Interviewer: The target is a DUF5615 family PIN-like protein from Cytophagales.

Its sequence is: MSKILIDNNLSVNLIILLEKDFPGSKHVYQLGLHTASDSEIWEFAQKGFDAILSKGKDFYYKAVGSIPPPKLIWITTGNCSNKEIITLLQSKTALIKKFLKTDQNILTL

The starting minibinder is: MKKLSKKDKKEFKKMFIDLMKKLGVKDISPDDVEDALADFEDADESILERMEAGFEYLGKVDKSLEDLAKKFKKLKKALQ

This is the structural model for those sequences.
């Protein structure tokens, strides 16, 4: 079972949407990490999450320079509505599951 | 465009706040609640079914959340 940590820049609504396919996934708001630095979030994820889901570029550099866990699922689409992000993640669920089983560190969506 | 009645919008917001509180989210903003309502009203059928599945899974692992899954199902029906 793959657990995803959802970053600040994504909606808390994703908690519900990810629960079926990625049970135990958490938003940083549930963990008191919403004011934490990217480094603190990364270090926390190393202990219990398979990936971080984020729009943030700063996690890209951390993922390039480190060994999983966590991996990075990086959303690079620009001015996307919450609906567009939800639809994207729904359409890519199988791709994300496959990526989490590879030795690659970064999935760009 | 599908929209809930004023009564059902209020019920959705109350349910969402209660859900977030039970999930450990302490400081949900009014904007987060309005965004969740907008996401629900704008959702297509496949997204609504995924939301319902998420609520049902949470209700299976935490009995205190079972009533929220029932409330969501009623609100989904009211929207459709």
């Amino acid at each position: 079972m793959s657990k995803i940590l959802i970053d600040n820049n994504l909606s808390v609504n994703l908690i519900i949407l990810l629960e079926k396919d990625f049970p135990g996934s958490k938003h940083v708001y549930q963990l008191g990490l919403h004011t934490a630095s990217d480094s603190e979030i990364w270090e926390f994820a190393q202990k219990g999450f398979d990936a971080i889901l984020s729009k943030g570029k700063d996690f890209y550099y951390k993922a390039v320079g480190s060994i999983p866990p966590p991996k990075l699922i990086w959303i690079t689409t620009g001015n996307c509505s919450n609906k567009e992000i939800i639809t994207l993640l729904q359409s890519k669920t199988a791709l994300i599951k496959k990526f989490l089983k590879t030795d690659q560190n970064i999935l760009t969506l | 465009m599908k929209k809930l009645s004023k009564k059902d919008k209020k019920e959705f917001k109350k349910m969402f706040i209660d859900l977030m509180k039970k999930l450990g989210v302490k400081d949900i903003s009014p904007d987060d609640v309005e965004d969740a309502l907008a996401d629900f009203e704008d959702a297509d059928e496949s997204i609504l079914e995924r939301m319902e599945a998420g609520f049902e899974y949470l209700g299976k692992v935490d009995k205190s959340l079972e009533d929220l899954a029932k409330k969501f199902k009623k609100l989904k029906k009211a929207l459709q």

Designer: Every structure and every change in binding discussed here is a prediction, not a measurement.

Interviewer: The first step is F55->Y, in the binder's third helix. What happens?

Designer: Predicted affinity rises, and the Y55 design becomes the current lead. Either ring rests against the target's I16, so the added hydroxyl has no evident role. Elsewhere, binder R50 gains a hydrogen bond to target Q90, while binder M51 loses its packing against target L17. The contacts leave the cause of the gain uncertain.

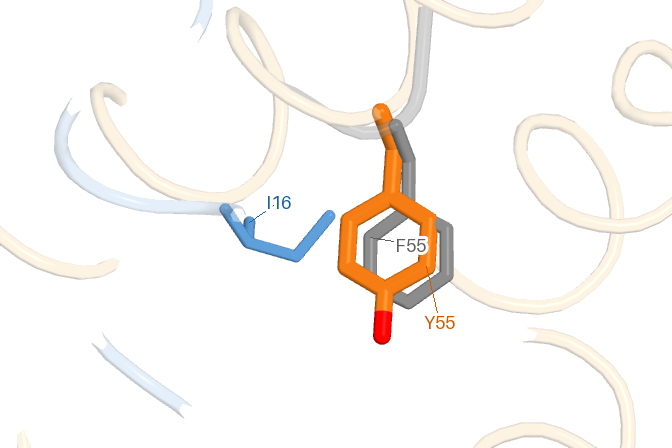
F55->Y beside target I16, with the old side chain gray, the new one orange and the target's residues blue. These views use one predicted model apiece and draw its polar contacts as dashes; a bond that most other predictions lack is treated as absent in the text.

Interviewer: What about S46->E, near the start of that helix?

Designer: It is predicted to weaken binding, so serine stays. Both side chains only graze the target's Q90, meaning glutamate brings length and charge without finding a partner. Binder M51 regains its contact with target L17, but nothing here clearly explains the loss.

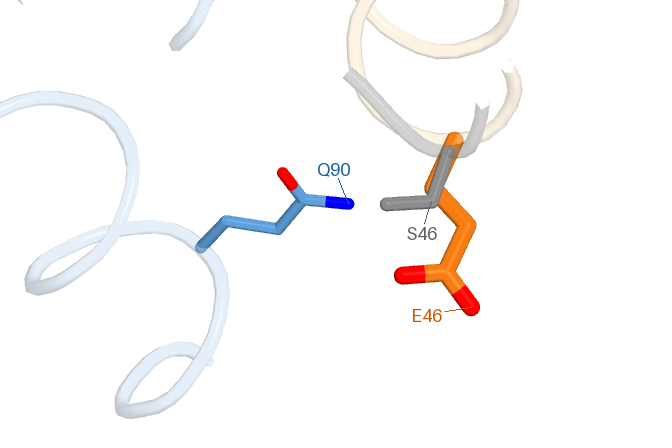
S46->E, shown with target Q90.

Interviewer: And L58->Q, toward the other end of helix 3?

Designer: Predicted affinity falls sharply, and the substitution is dropped. Leucine lies against the target's E19, whereas glutamine merely brushes it and nearby I16. Binder V25 also loses contact with target Q30, and binder R50 its hydrogen bond to target T93. Glutamate has a nonpolar stem beneath its charged tip, which leucine may cover better than a polar amide can.

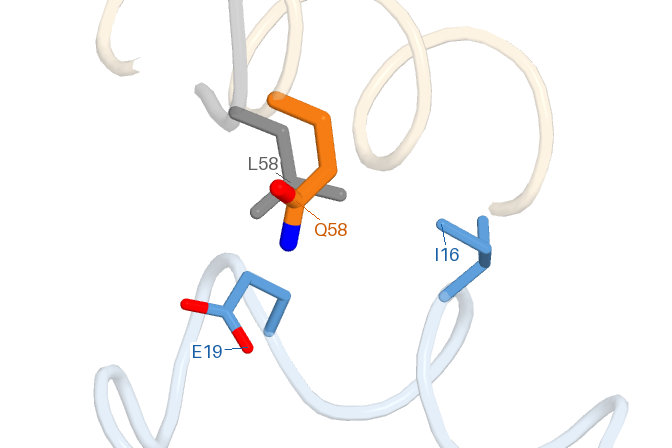
L58->Q near target I16 and E19.

Interviewer: The next step combines L23->I in helix 1, G24->A in the following loop, and L58->F. How does it fare?

Designer: This variant is predicted to bind far worse, and none of it is kept. Yet contacts are added. Binder I23 retains the backbone hydrogen bond to target Q30 and reaches target I15, while binder F58 spreads across target I15 and I16 as well as E19. Alanine, like glycine, just skims target Y29 and Q30. Strain from replacing a flexible glycine or fitting a larger ring is possible, but no single substitution can be blamed.

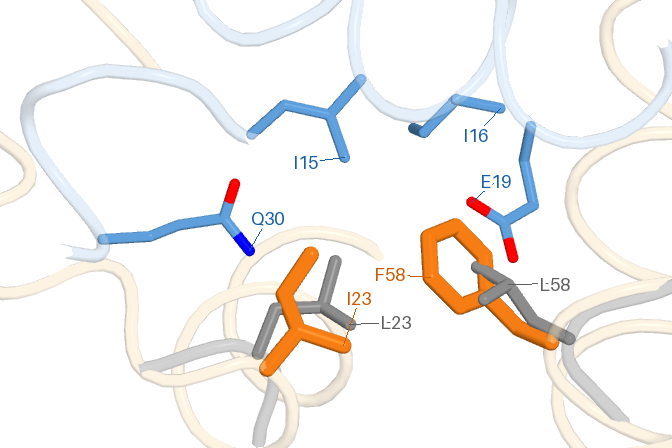
L58->F and L23->I with target I15, I16, E19 and Q30.

Interviewer: What does D39->N do in the binder's second helix?

Designer: Predicted affinity holds about level, and the current lead keeps aspartate. Asparagine still sits against the target's I86 but gives up the hydrogen bond to its N13. Among other shifts, binder D35 gains a hydrogen bond to target N82, which may compensate. The negative charge at this position seems dispensable.

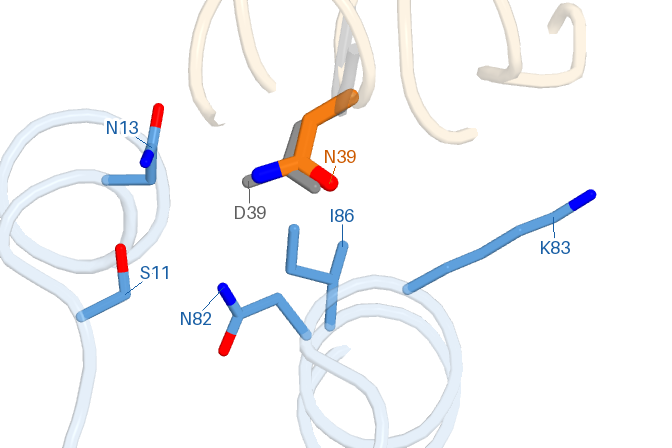
D39->N among target S11, N13, N82, K83 and I86.

Interviewer: Suppose L23->F comes together with I47->E and A53->L, both in helix 3.

Designer: By the model, that design is much less likely to bind, and it is set aside. It has no reliable placement on the target, so only the old contacts can guide us. Binder L23 makes a backbone hydrogen bond to target Q30, binder I47 nestles against target I86, and binder A53 lightly meets target K20. Putting a charge against nonpolar I86 is a plausible cost, though either of the bulkier replacements could also interfere.

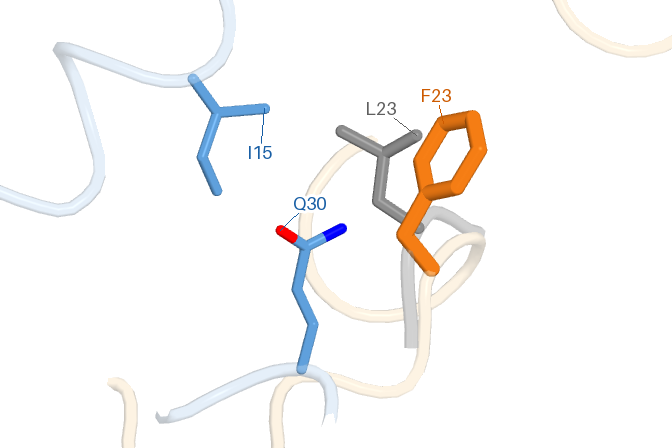
L23->F with target I15 and Q30, the variant laid onto the earlier design's pose.

Interviewer: How does L58->P turn out on its own?

Designer: It is predicted to diminish binding severely, so leucine remains. No dependable bound arrangement emerges. Proline lacks the backbone NH that a helix uses for hydrogen bonding, so it may distort helix 3 as well as remove leucine's packing against the target's E19.

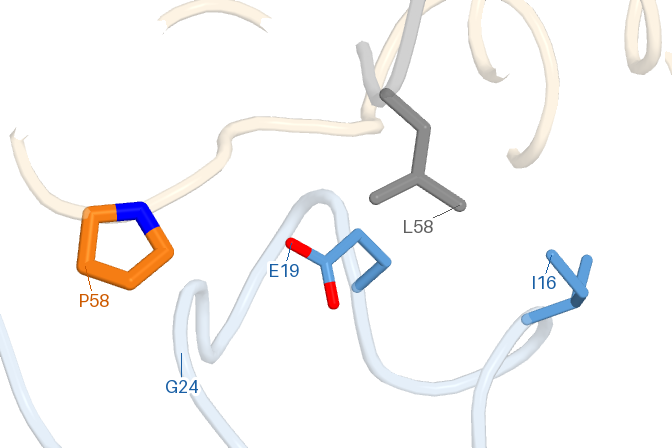
L58->P laid onto the earlier design's pose, with target I16, E19 and G24.

Interviewer: In the loop after helix 1, what comes of V25->A?

Designer: There is a large fall in predicted affinity, and valine is retained. Its branched side chain fits against the target's Y29 and Q30, which alanine's methyl group scarcely reaches. Binder R50 also loses its hydrogen bond to target Q90. New contacts appear, including binder D32 against target Y29, but they apparently cannot replace what valine supplies.

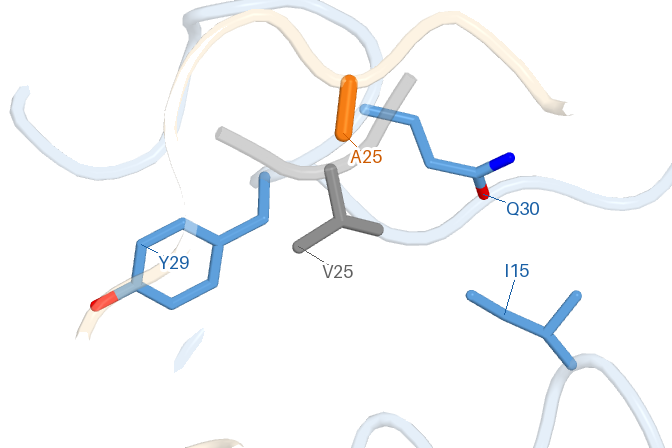
V25->A beside target I15, Y29 and Q30.

Interviewer: Back at binder position 55, what is the effect of Y55->M?

Designer: The methionine version is predicted to bind worse, so tyrosine carries on. Both contact the target's I16, although with methionine the binder's V25 slips off target Q30. A rigid, flat ring may cover that isoleucine more effectively than a flexible chain does.

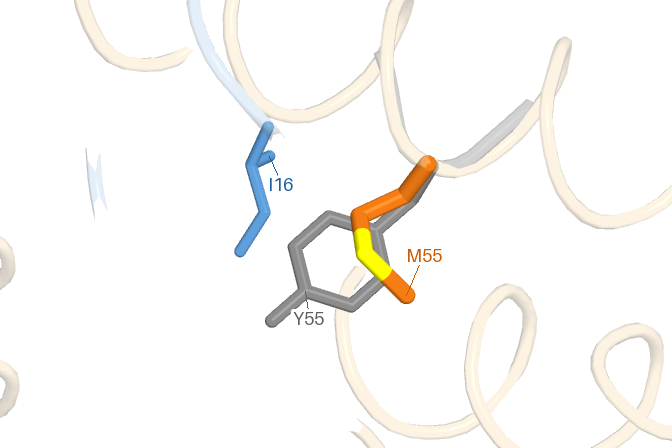
Y55->M next to target I16.

Interviewer: R50->E reverses a charge in helix 3. What is the result?

Designer: Binding is predicted to weaken greatly, and the current lead stands. Arginine lies along the target's L17, Q90 and T93, hydrogen-bonds to Q90, T93 and the L17 backbone, and forms a salt bridge with target D21. Glutamate loses these interactions and puts its own negative charge close to D21, so repulsion probably contributes.

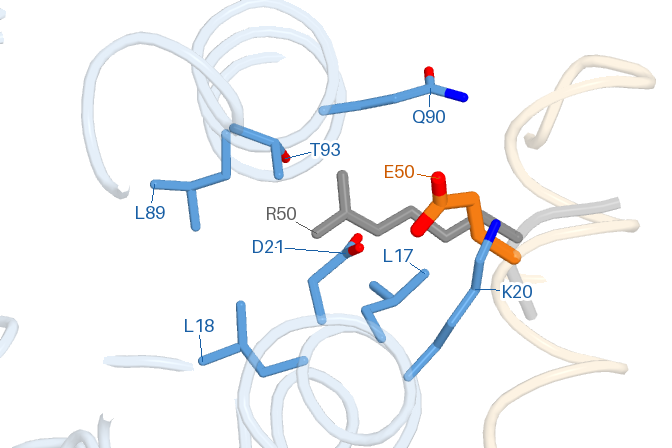
R50->E amid target residues including L17, D21, Q90 and T93.

Interviewer: And an uncharged residue there, R50->M?

Designer: This time predicted binding is essentially unchanged, and arginine stays. Methionine keeps the packing against target L17 and Q90 without the salt bridge or hydrogen bonds, and binder M51 also settles against L17. This suggests that arginine's polar bonds bring little net benefit, perhaps because forming them means shedding water. Their loss alone seems insufficient to explain the glutamate result.

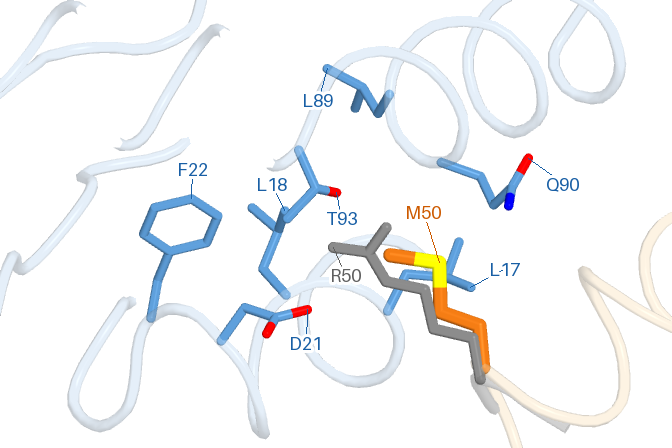
R50->M with target residues including L17, D21, Q90 and T93.

Interviewer: What happens next door, with M51->F?

Designer: That substitution is predicted to boost binding, and it joins Y55 in the current lead. Methionine makes only glancing contact with the target's N13 and I16. Phenylalanine packs against both and extends to target L17 and I86, so its broad ring seems to fill a largely nonpolar space between target helices. The binder's loop also gains hydrogen bonds, from K26 to target Y29 through their backbones and from D27 to target H34.

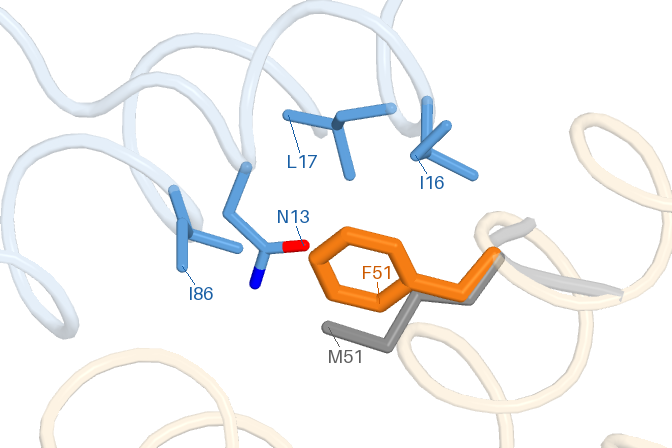
M51->F among target N13, I16, L17 and I86.

Interviewer: Over in helix 1, how does M20->Q do?

Designer: It leaves the design far less likely to bind, by the model, and is not adopted. Methionine rests on the target's V12 and I16, while the glutamine variant cannot be positioned with any certainty. The side chains are similar in length, so the likely trouble is a polar amide facing hydrocarbon groups that cannot hydrogen-bond with it.

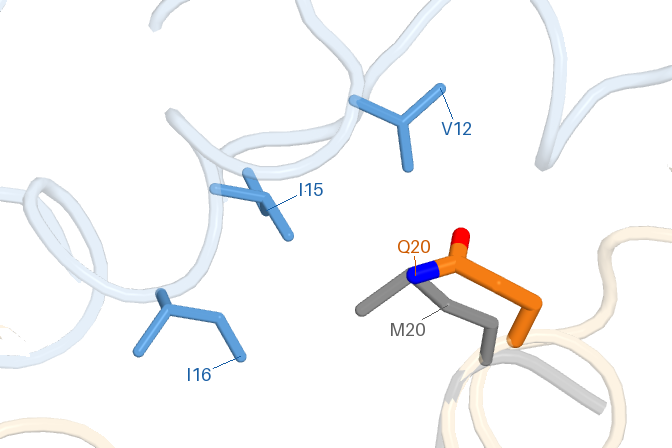
M20->Q with target V12, I15 and I16.

Interviewer: What does R50->T give?

Designer: It gives about the same predicted affinity, so the current lead still has arginine. Threonine is much shorter, yet it touches target L17 and hydrogen-bonds to target Q90, and binder S46 picks up hydrogen bonding to Q90 too. As with methionine, the salt bridge to target D21 appears optional.

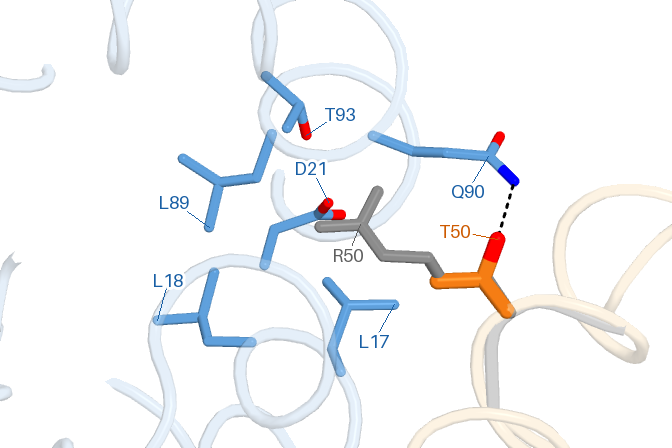
R50->T near target residues including L17, D21, Q90 and T93.

Interviewer: Now take I28->L in the loop, with L48->R and Y57->H in helix 3. What follows?

Designer: Together they are predicted to strengthen binding, and all three enter the current lead. Binder Y57 lies against target E19, K20 and P23. The smaller histidine lets go of K20, keeps the others and adds a hydrogen bond to E19. Binder L28 comes just within reach of target V12, where isoleucine has no lasting contact, and position 48 makes no steady contact in either form. The new hydrogen bond is an attractive explanation, but this step does not isolate it.

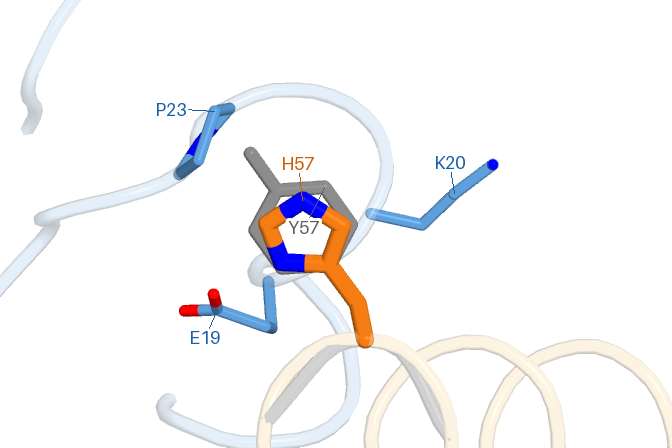
Y57->H beside target E19, K20 and P23.

Interviewer: How about D27->N, in the binder's loop?

Designer: Predicted binding hardly moves, and aspartate is kept. Both residues hydrogen-bond to the target's H34, so that bond does not seem to need a charge. The side chain's packing shifts from target Y29 to H34, while binder V25 resumes contact with Y29.

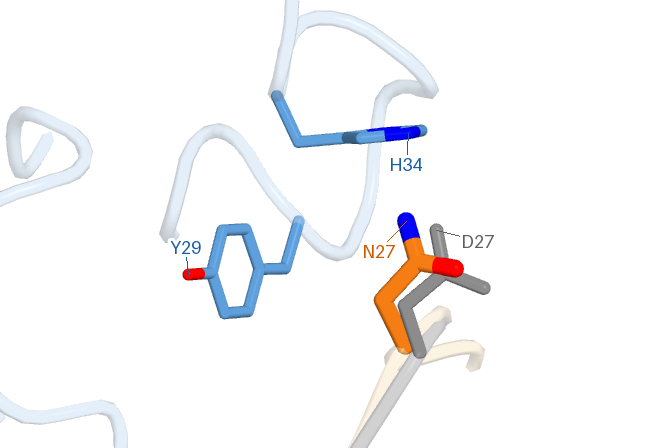
D27->N with target Y29 and H34.

Interviewer: And A36->Q, in helix 2?

Designer: Predicted affinity falls, so alanine stays. It only just meets the target's N13, whereas glutamine presses against that residue and hydrogen-bonds to both it and target S11. However, binder D39 loses its own bond to N13, and binder F16 comes away from target V12. The longer side chain may displace interactions worth more than those it adds.

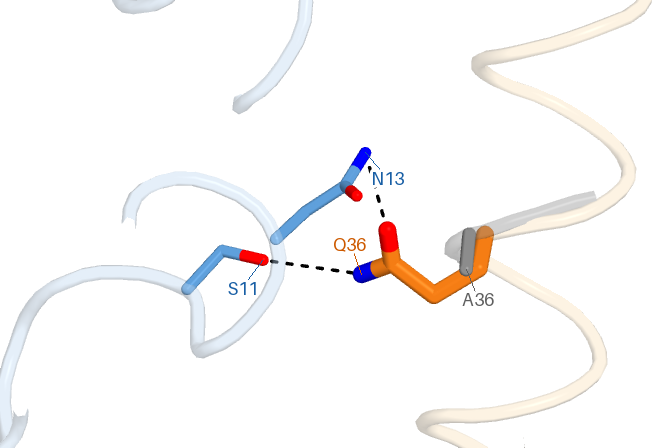
A36->Q near target S11 and N13.

Interviewer: What if A36->Q is accompanied by K26->E in the loop and D35->N in helix 2?

Designer: The combination is predicted to bind worse than the current lead and is discarded. Binder K26 hydrogen-bonds to the backbones of target Y29 and Q30, but glutamate only brushes Y29, and binder D27 loses its bond to target H34. Binder Q36 again engages target N13, while position 35 loses a faint contact with target N82. A loosened loop may matter, but A36->Q is unfavorable alone, so the shares are unclear.

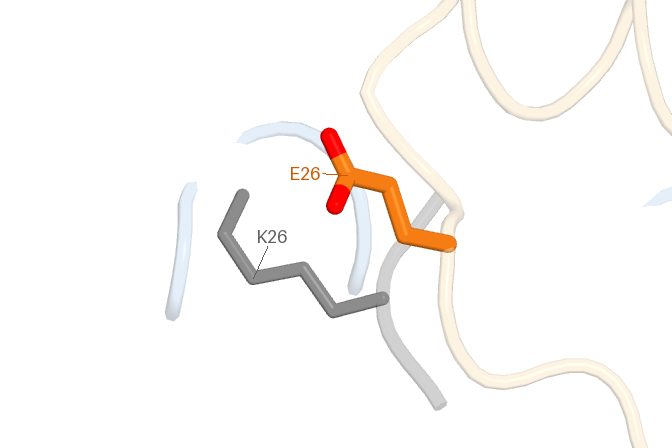
K26->E, with the old binder laid onto the new pose and no target residue close enough to draw.

Interviewer: What is the outcome of D32->E, early in helix 2?

Designer: The design is predicted to bind about equally well, and the substitution is not carried forward. Aspartate skims the target's V12, and glutamate skims both V12 and Y29. The extra methylene preserves the charge and makes no firm contact, consistent with a position at the rim of the interface.

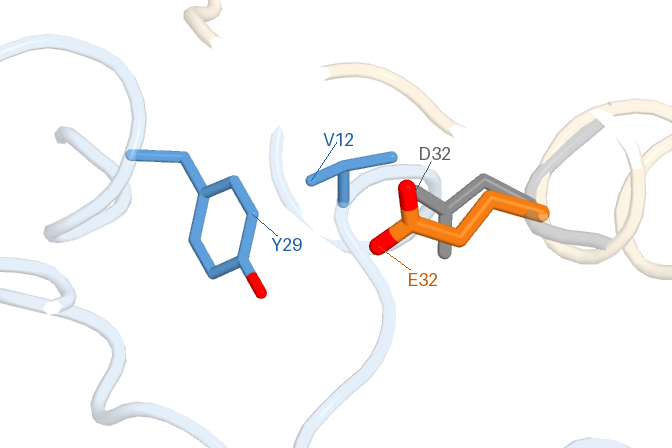
D32->E beside target V12 and Y29.

Interviewer: Which design comes out best overall?

Designer: It is the one carrying I28->L, L48->R, M51->F, F55->Y and Y57->H. It is predicted to bind far better than the starting design, and its interface is modelled with confidence.

Its sequence is: MKKLSKKDKKEFKKMFIDLMKKLGVKDLSPDDVEDALADFEDADESIRERFEAGYEHLGKVDKSLEDLAKKFKKLKKALQ

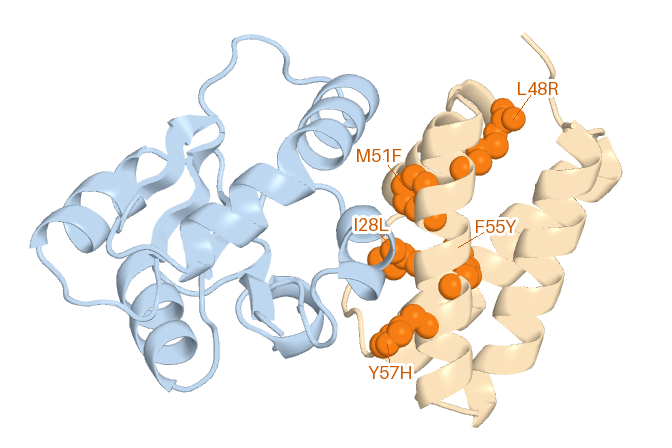
The whole final complex, with the target pale blue, the binder pale orange and side chains that differ from the start as orange spheres.

Interviewer: So what does this target want from a binder?

Designer: The predictions favor nonpolar cover for the target's V12, I16, L17 and I86. On the binder, that means methionine at 20, phenylalanine at 51 and tyrosine at 55, supported by F16, L19 and I47. They also favor valine at 25 against target Q30, in a loop that hydrogen-bonds to target Y29, Q30 and H34. Beside target E19 they favor leucine at 58, with histidine at 57 supported only as part of a combined change. Binder position 50 accepts arginine, methionine or threonine, all of which reach target L17 and Q90, and the charges at 27 and 39 appear optional.

They disfavor a negative charge near target D21, glutamine in place of the binder's M20, A36 or L58, glutamate at 46, proline at 58, and shrinking V25 to alanine. Added contacts alone do not ensure higher predicted affinity. The predictions favor side chains that fit the nonpolar patch while preserving the interactions around it.